# Mutating a nanobody against CbiX

The target was the cobalamin biosynthesis protein CbiX from Bacillota, possibly a single domain of it.

Target sequence: MKEGIILLGHGSRREEANQEIHQMAKNIQERNPEGLYEVGFLSFGEPNIGDAAKRLIKKGVEKIIVMPMFLVTGNHIKRDIPSRLMMLKTTHPDVVFVLAKHFGPHPGILDIVEDRIKEAQAL

Starting nanobody, numbered sequentially rather than by an antibody scheme: QVQLVEYGGGSVQAGGYLRLSCVASGSIDDDYIMGWYRQAPGKERELVASILSSGSASYADSVKGRFTISRDNAKNTVYLQMNSLKPEDTAVYYCAAFDIRNLNNEYWGQGTQVTVSS

Nothing here was measured: all structures and effects on binding are predictions.

## 1. p.Arg101His

In the nanobody's CDR3 loop, Arg101 hydrogen-bonded to the backbone of target Leu99 and lay against target Lys101. With histidine there, predicted affinity fell. The variant could not be placed reliably on the target, perhaps because a short ring cannot match arginine's reach.

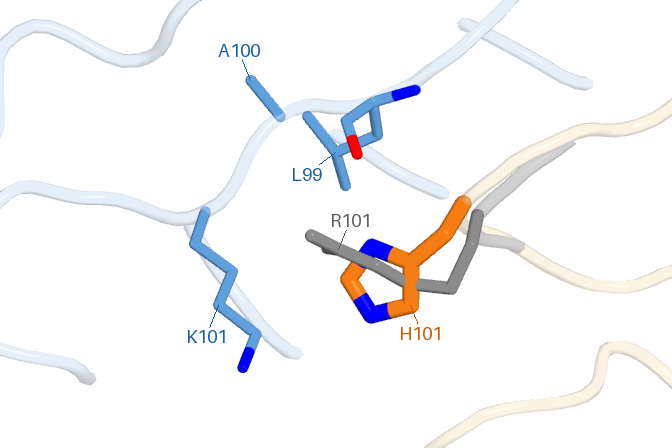
The p.Arg101His site near target Leu99, Ala100 and Lys101, with the old side chain gray, the new one orange and target residues blue. Each close-up shows one of several predicted models, with close polar atoms joined by dashes; the text counts only contacts that most of the models share.

## 2. p.Asp30Trp + p.Ile100Leu + p.Asn102Phe

Asp30 in CDR1 formed a salt bridge with target Lys78, while Ile100 and Asn102 in CDR3 rested on target Pro82 and Val98, respectively. Replacing all three was predicted to weaken binding. No dependable pose emerged, and either the lost charge or the added bulk could have been responsible.

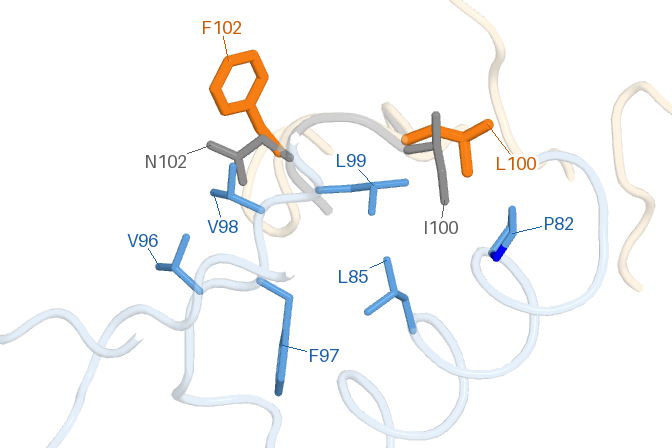
The p.Ile100Leu and p.Asn102Phe sites near target Pro82 and Val98, with the variant laid onto the earlier design's pose.

## 3. p.Asp30Tyr + p.Asn104Tyr

Tyrosines replaced Asp30, the partner of target Lys78, and CDR3 Asn104, which touched target Val96. Computed binding went down, leaving the pose uncertain. Large rings may have fitted poorly at these small polar positions, though neither mutation was tested alone.

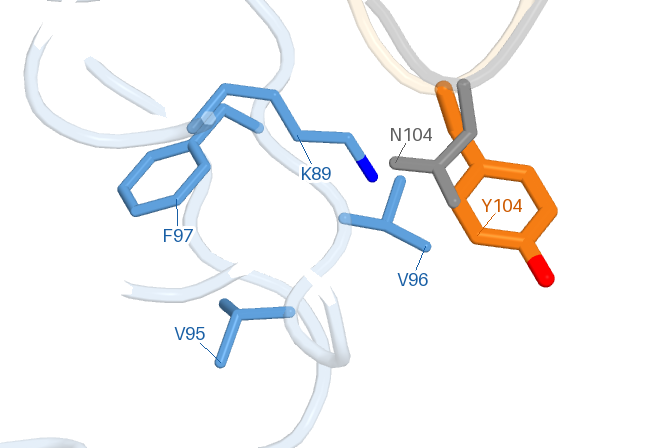
The p.Asn104Tyr site beside target Lys89 and Val96.

## 4. p.Asp30Pro + p.Phe98Arg + p.Asn102Glu

This variant changed Asp30 again, together with the CDR3 residues Phe98, which lay on target Met86, and Asn102, on target Val98. Predicted affinity fell, and no convincing complex formed. Placing charges against hydrophobic side chains may have been costly, as may losing the salt bridge to target Lys78.

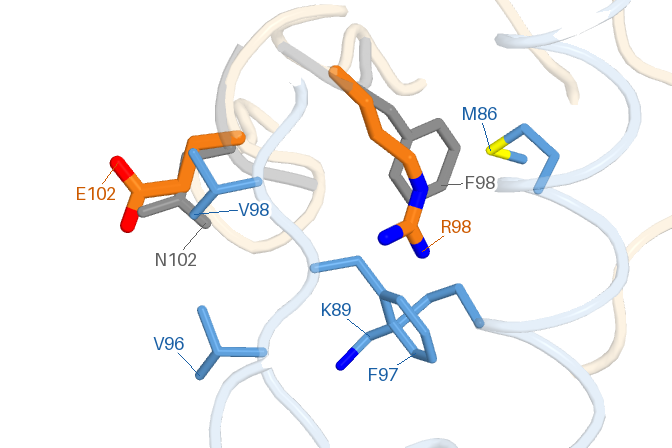
The p.Phe98Arg and p.Asn102Glu sites near target Met86 and Val98.

## 5. p.Leu52Ile + p.Ser53Gly + p.Phe98Leu

In CDR2, Leu52 leaned on target Arg79 and Ser53 grazed target Lys78, while Phe98 in CDR3 covered target Met86. Together the mutations were predicted to weaken binding. The pose was unreliable, but one possible cause was the loss of an aromatic ring, a good partner for methionine.

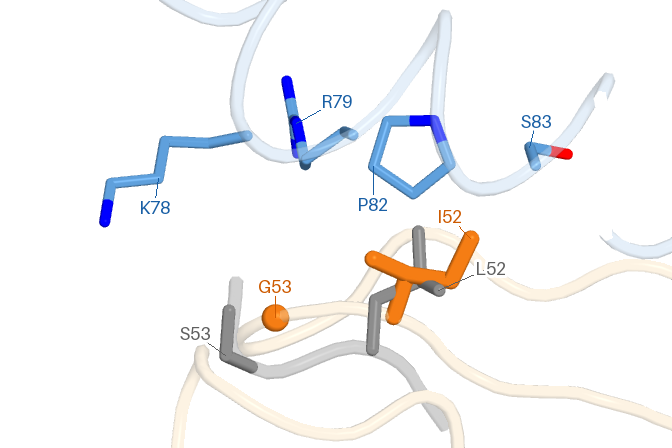
The p.Leu52Ile and p.Ser53Gly sites near target Lys78 and Arg79.

## 6. p.Ser56Gly

Ser56 in CDR2 sat against target Arg79, and glycine removed its side chain. Computed binding went down, with no trustworthy pose. In this parent sequence, the loop may have depended on that small contact.

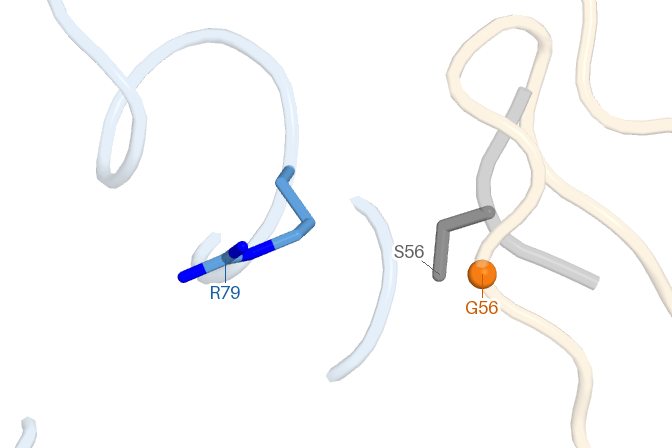
The p.Ser56Gly site beside target Arg79.

## 7. p.Asp29Asn + p.Ser54Asp + p.Asn104Asp

Asp29 in CDR1 had no stable target contact, Ser54 in CDR2 brushed target Lys78 and Arg79, and Asn104 lay on target Val96. Predicted affinity rose, and all three mutations entered the parent sequence.

Asp104 kept the Val96 contact and added a salt bridge to target Lys89. Asp54 only skimmed target Arg79, and Asn29 still had no steady partner. The new charge pair was a plausible reason for the gain, although this variant did not isolate it.

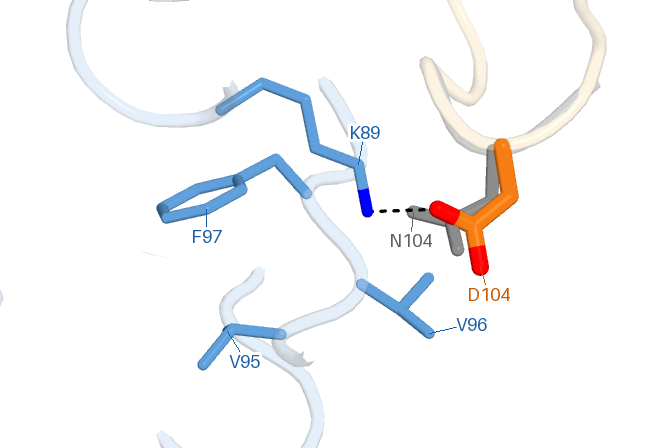
The p.Asn104Asp site beside target Lys89 and Val96.

## 8. p.Leu52Thr + p.Leu103Phe

Leu52 touched target Arg79. Leu103 in CDR3 nestled against Leu85, Met86 and Lys89 on a target helix, while its backbone hydrogen-bonded to that of Phe97 on a target strand. The pair of mutations was predicted to strengthen binding and was carried forward.

Thr52 stayed on Arg79, and Phe103 kept leucine's contacts while also reaching target Pro82. Elsewhere, nanobody Ile33 met target Ser83, and framework Tyr37 gained contact with target Met86 and a hydrogen bond to target Thr90. The salt bridge from Asp30 to target Lys78 disappeared. The larger ring may have filled the space between helix and strand better, but the threonine could also have contributed.

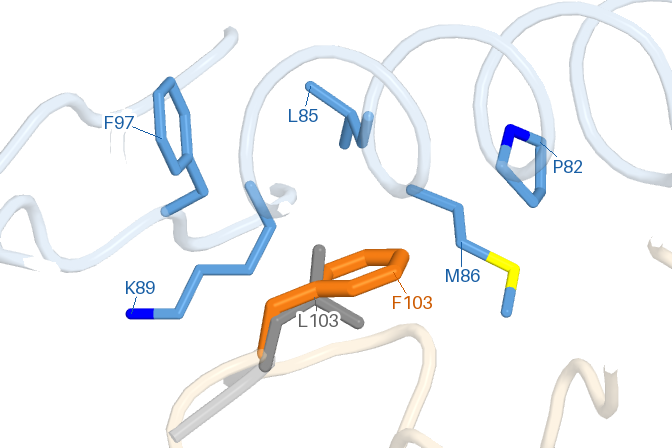
The p.Leu103Phe site among target Pro82, Leu85, Met86, Lys89 and Phe97.

## 9. p.Ser58Asn

Ser58 in CDR2 had no lasting contact with the target. With asparagine in its place, computed binding went down. Asn58 did form a hydrogen bond to target Ser83, so the contacts did not explain the loss. In general, such a bond may not repay the cost of displacing water.

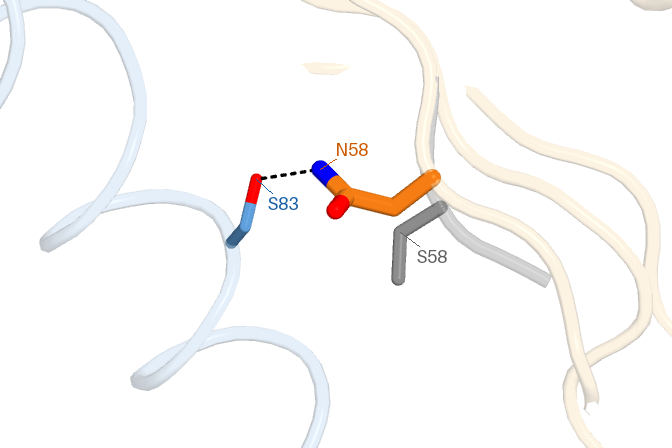
The p.Ser58Asn site beside target Ser83.

## 10. p.Ser56Arg + p.Asp104Ile

Ser56 rested on target Arg79, and Asp104 paired with target Lys89 while touching target Val96. Predicted affinity fell sharply, and the variant found no reliable pose. It both put a positive charge near Arg79 and removed the negative one beside Lys89, either of which could have hurt.

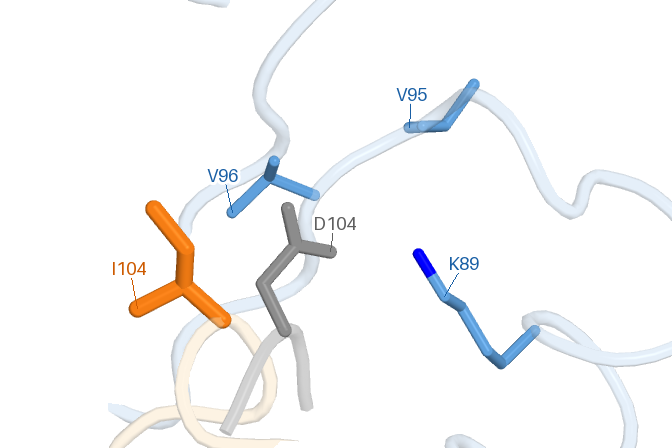
The p.Asp104Ile site near target Lys89 and Val96.

## 11. p.Ile100Phe + p.Arg101Leu + p.Phe103Val

In CDR3, Ile100 touched target Pro82, Arg101 bonded to target Leu99 despite the like charge of target Lys101 nearby, and Phe103 sat between the target's helix and strand. Changing all three was predicted to weaken binding greatly. No credible pose remained. Valine may have underfilled the space at 103, though the other mutations could equally have disturbed the loop.

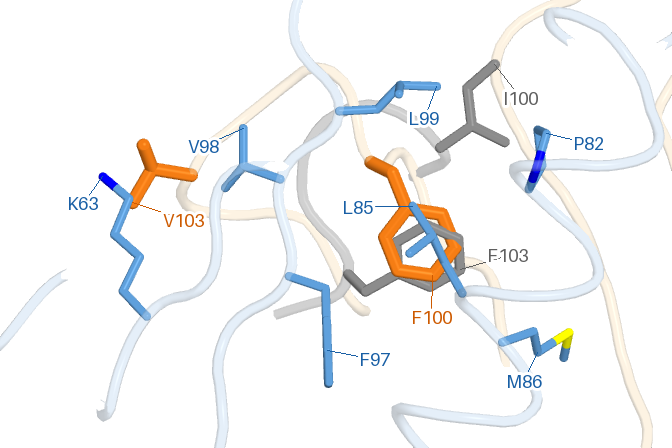
The p.Ile100Phe and p.Phe103Val sites near target Pro82, Leu85, Met86 and Phe97.

## 12. p.Ser56Gly

Ser56, still against target Arg79, was again changed to glycine, now in a parent sequence carrying the mutations of variants 7 and 8. Computed binding went up, and Gly56 was kept.

Glycine made only faint contact with Arg79, while framework Leu47 gained a contact with target Met87. With Thr52 and Asp54 nearby, the loop may no longer have needed the serine. The contrast with variant 6 showed that a mutation's predicted effect can depend on the surrounding sequence.

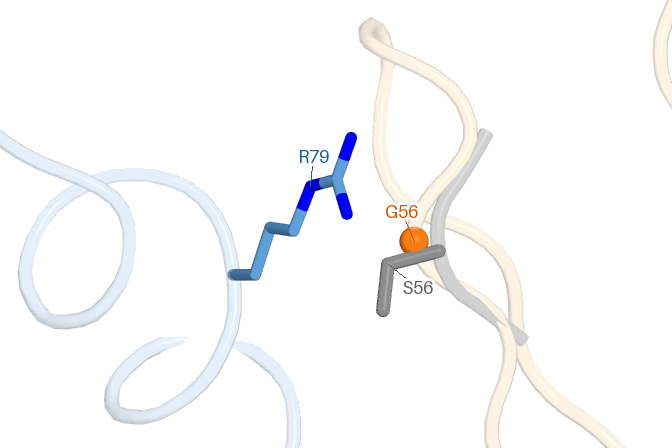
The p.Ser56Gly site and target Arg79.

## 13. p.Asp54Ser + p.Gly56Ser

By now Asp54 lay against target Arg79 and formed a salt bridge with it, while Gly56 scarcely reached it. When both reverted to serine, predicted affinity fell steeply and the pose became uncertain. Serine at 56 had been compatible with a defined pose before, so the lost charge at 54 seemed the likelier cause, although it was not isolated.

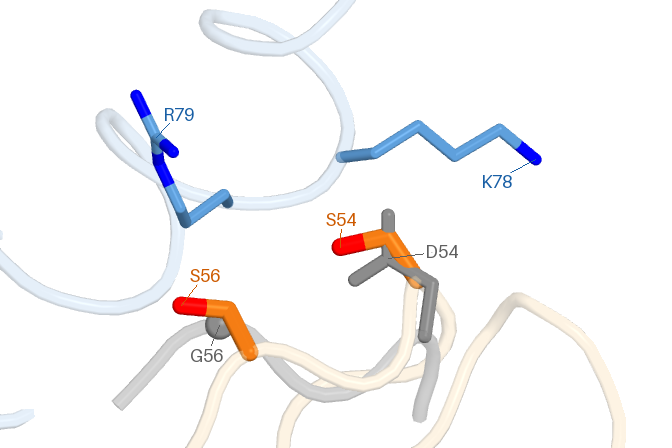
The p.Asp54Ser and p.Gly56Ser sites near target Lys78 and Arg79.

## 14. p.Gly56Trp

Tryptophan replaced Gly56, which had only glancing contact with target Arg79. Computed binding was essentially unchanged, and the parent sequence kept its glycine. Trp56 spread over target Arg79 and Ser83, suggesting that this position had room for bulk but gained little from it.

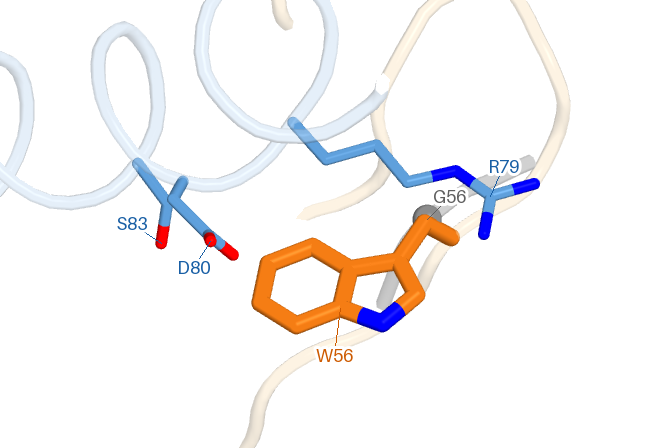
The p.Gly56Trp site near target Arg79, Asp80 and Ser83.

## 15. p.Asp104Thr

Asp104, salt-bridged to target Lys89 and touching target Val96, was this time changed alone. Threonine was predicted to weaken binding. It kept the Val96 contact but lost the salt bridge, and nanobody Phe103 slipped off target Pro82. This supported a role for negative charge at 104, consistent with variants 3, 7 and 10.

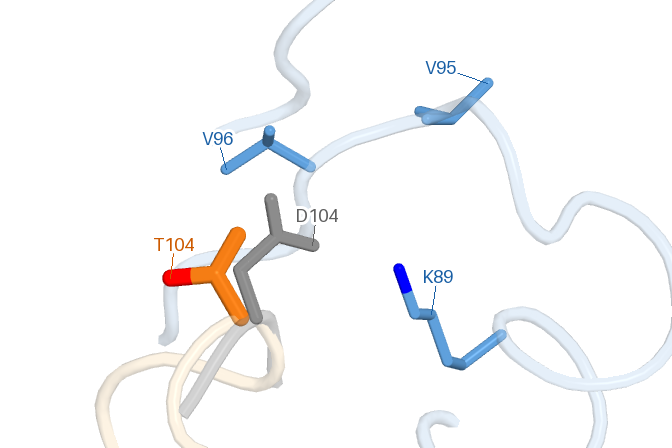
The p.Asp104Thr site beside target Lys89 and Val96.

## 16. p.Glu106Gln

Glu106 in CDR3 had initially formed a salt bridge with target Lys89 but now only grazed it. With glutamine, predicted affinity rose, and the mutation was retained. Gln106 touched Lys89 just as lightly, so the contacts offered no explanation. The second negative charge may have become dispensable once Asp104 paired with that lysine.

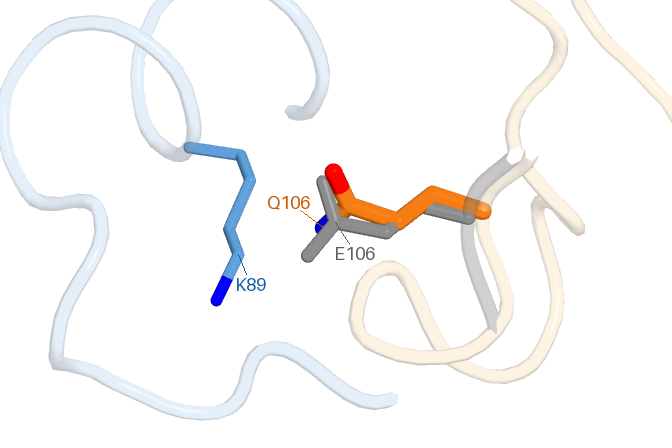
The p.Glu106Gln site beside target Lys89.

## The final design and what the target favored

Variant 16 was the best overall, with a confidently modelled interface and predicted affinity far above the start. It carried p.Asp29Asn + p.Leu52Thr + p.Ser54Asp + p.Ser56Gly + p.Leu103Phe + p.Asn104Asp + p.Glu106Gln.

Final sequence: QVQLVEYGGGSVQAGGYLRLSCVASGSINDDYIMGWYRQAPGKERELVASITSDGGASYADSVKGRFTISRDNAKNTVYLQMNSLKPEDTAVYYCAAFDIRNFDNQYWGQGTQVTVSS

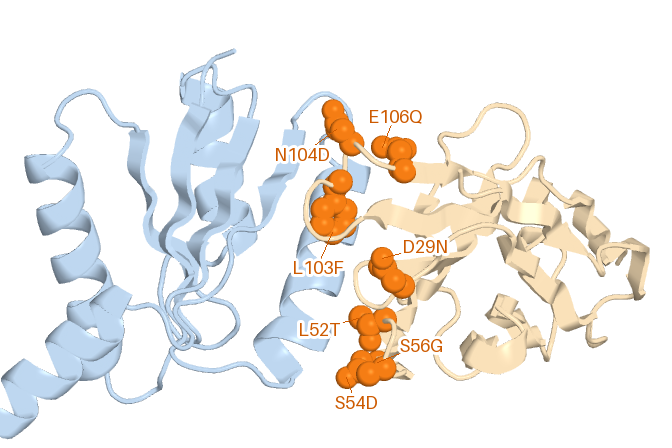
The final complex, with the target pale blue, the nanobody pale orange and the side chains that differ from the start as orange spheres.

The predictions favored a largely hydrophobic core against the target helix around Pro82 and Met86. Nanobody Phe103 reached both residues, along with target Leu85, Lys89 and Phe97. Nanobody Ile33, Tyr37, Leu47, Ser50 and Phe98 surrounded target Met86, and Ile100 rested on target Pro82. Alongside this core, the backbones of nanobody Arg101 and Phe103 bonded to the target strand at Leu99 and Phe97, with Asn102 lying on target Val98.

On either side, the predictions favored acidic nanobody residues facing basic target ones: Asp54 with Arg79, and Asp104 with Lys89. They also preferred neutral glutamine at nanobody position 106 and, once the other mutations were present, glycine or tryptophan at 56.

They disfavored histidine at nanobody position 101, asparagine at 58 and loss of the charge at 104. Combinations that removed Asp54 or replaced the aromatic rings at 98 or 103 also lowered predicted affinity, though the blame could not be assigned to single mutations. An extra hydrogen bond or a larger contact surface was not enough by itself to improve computed binding.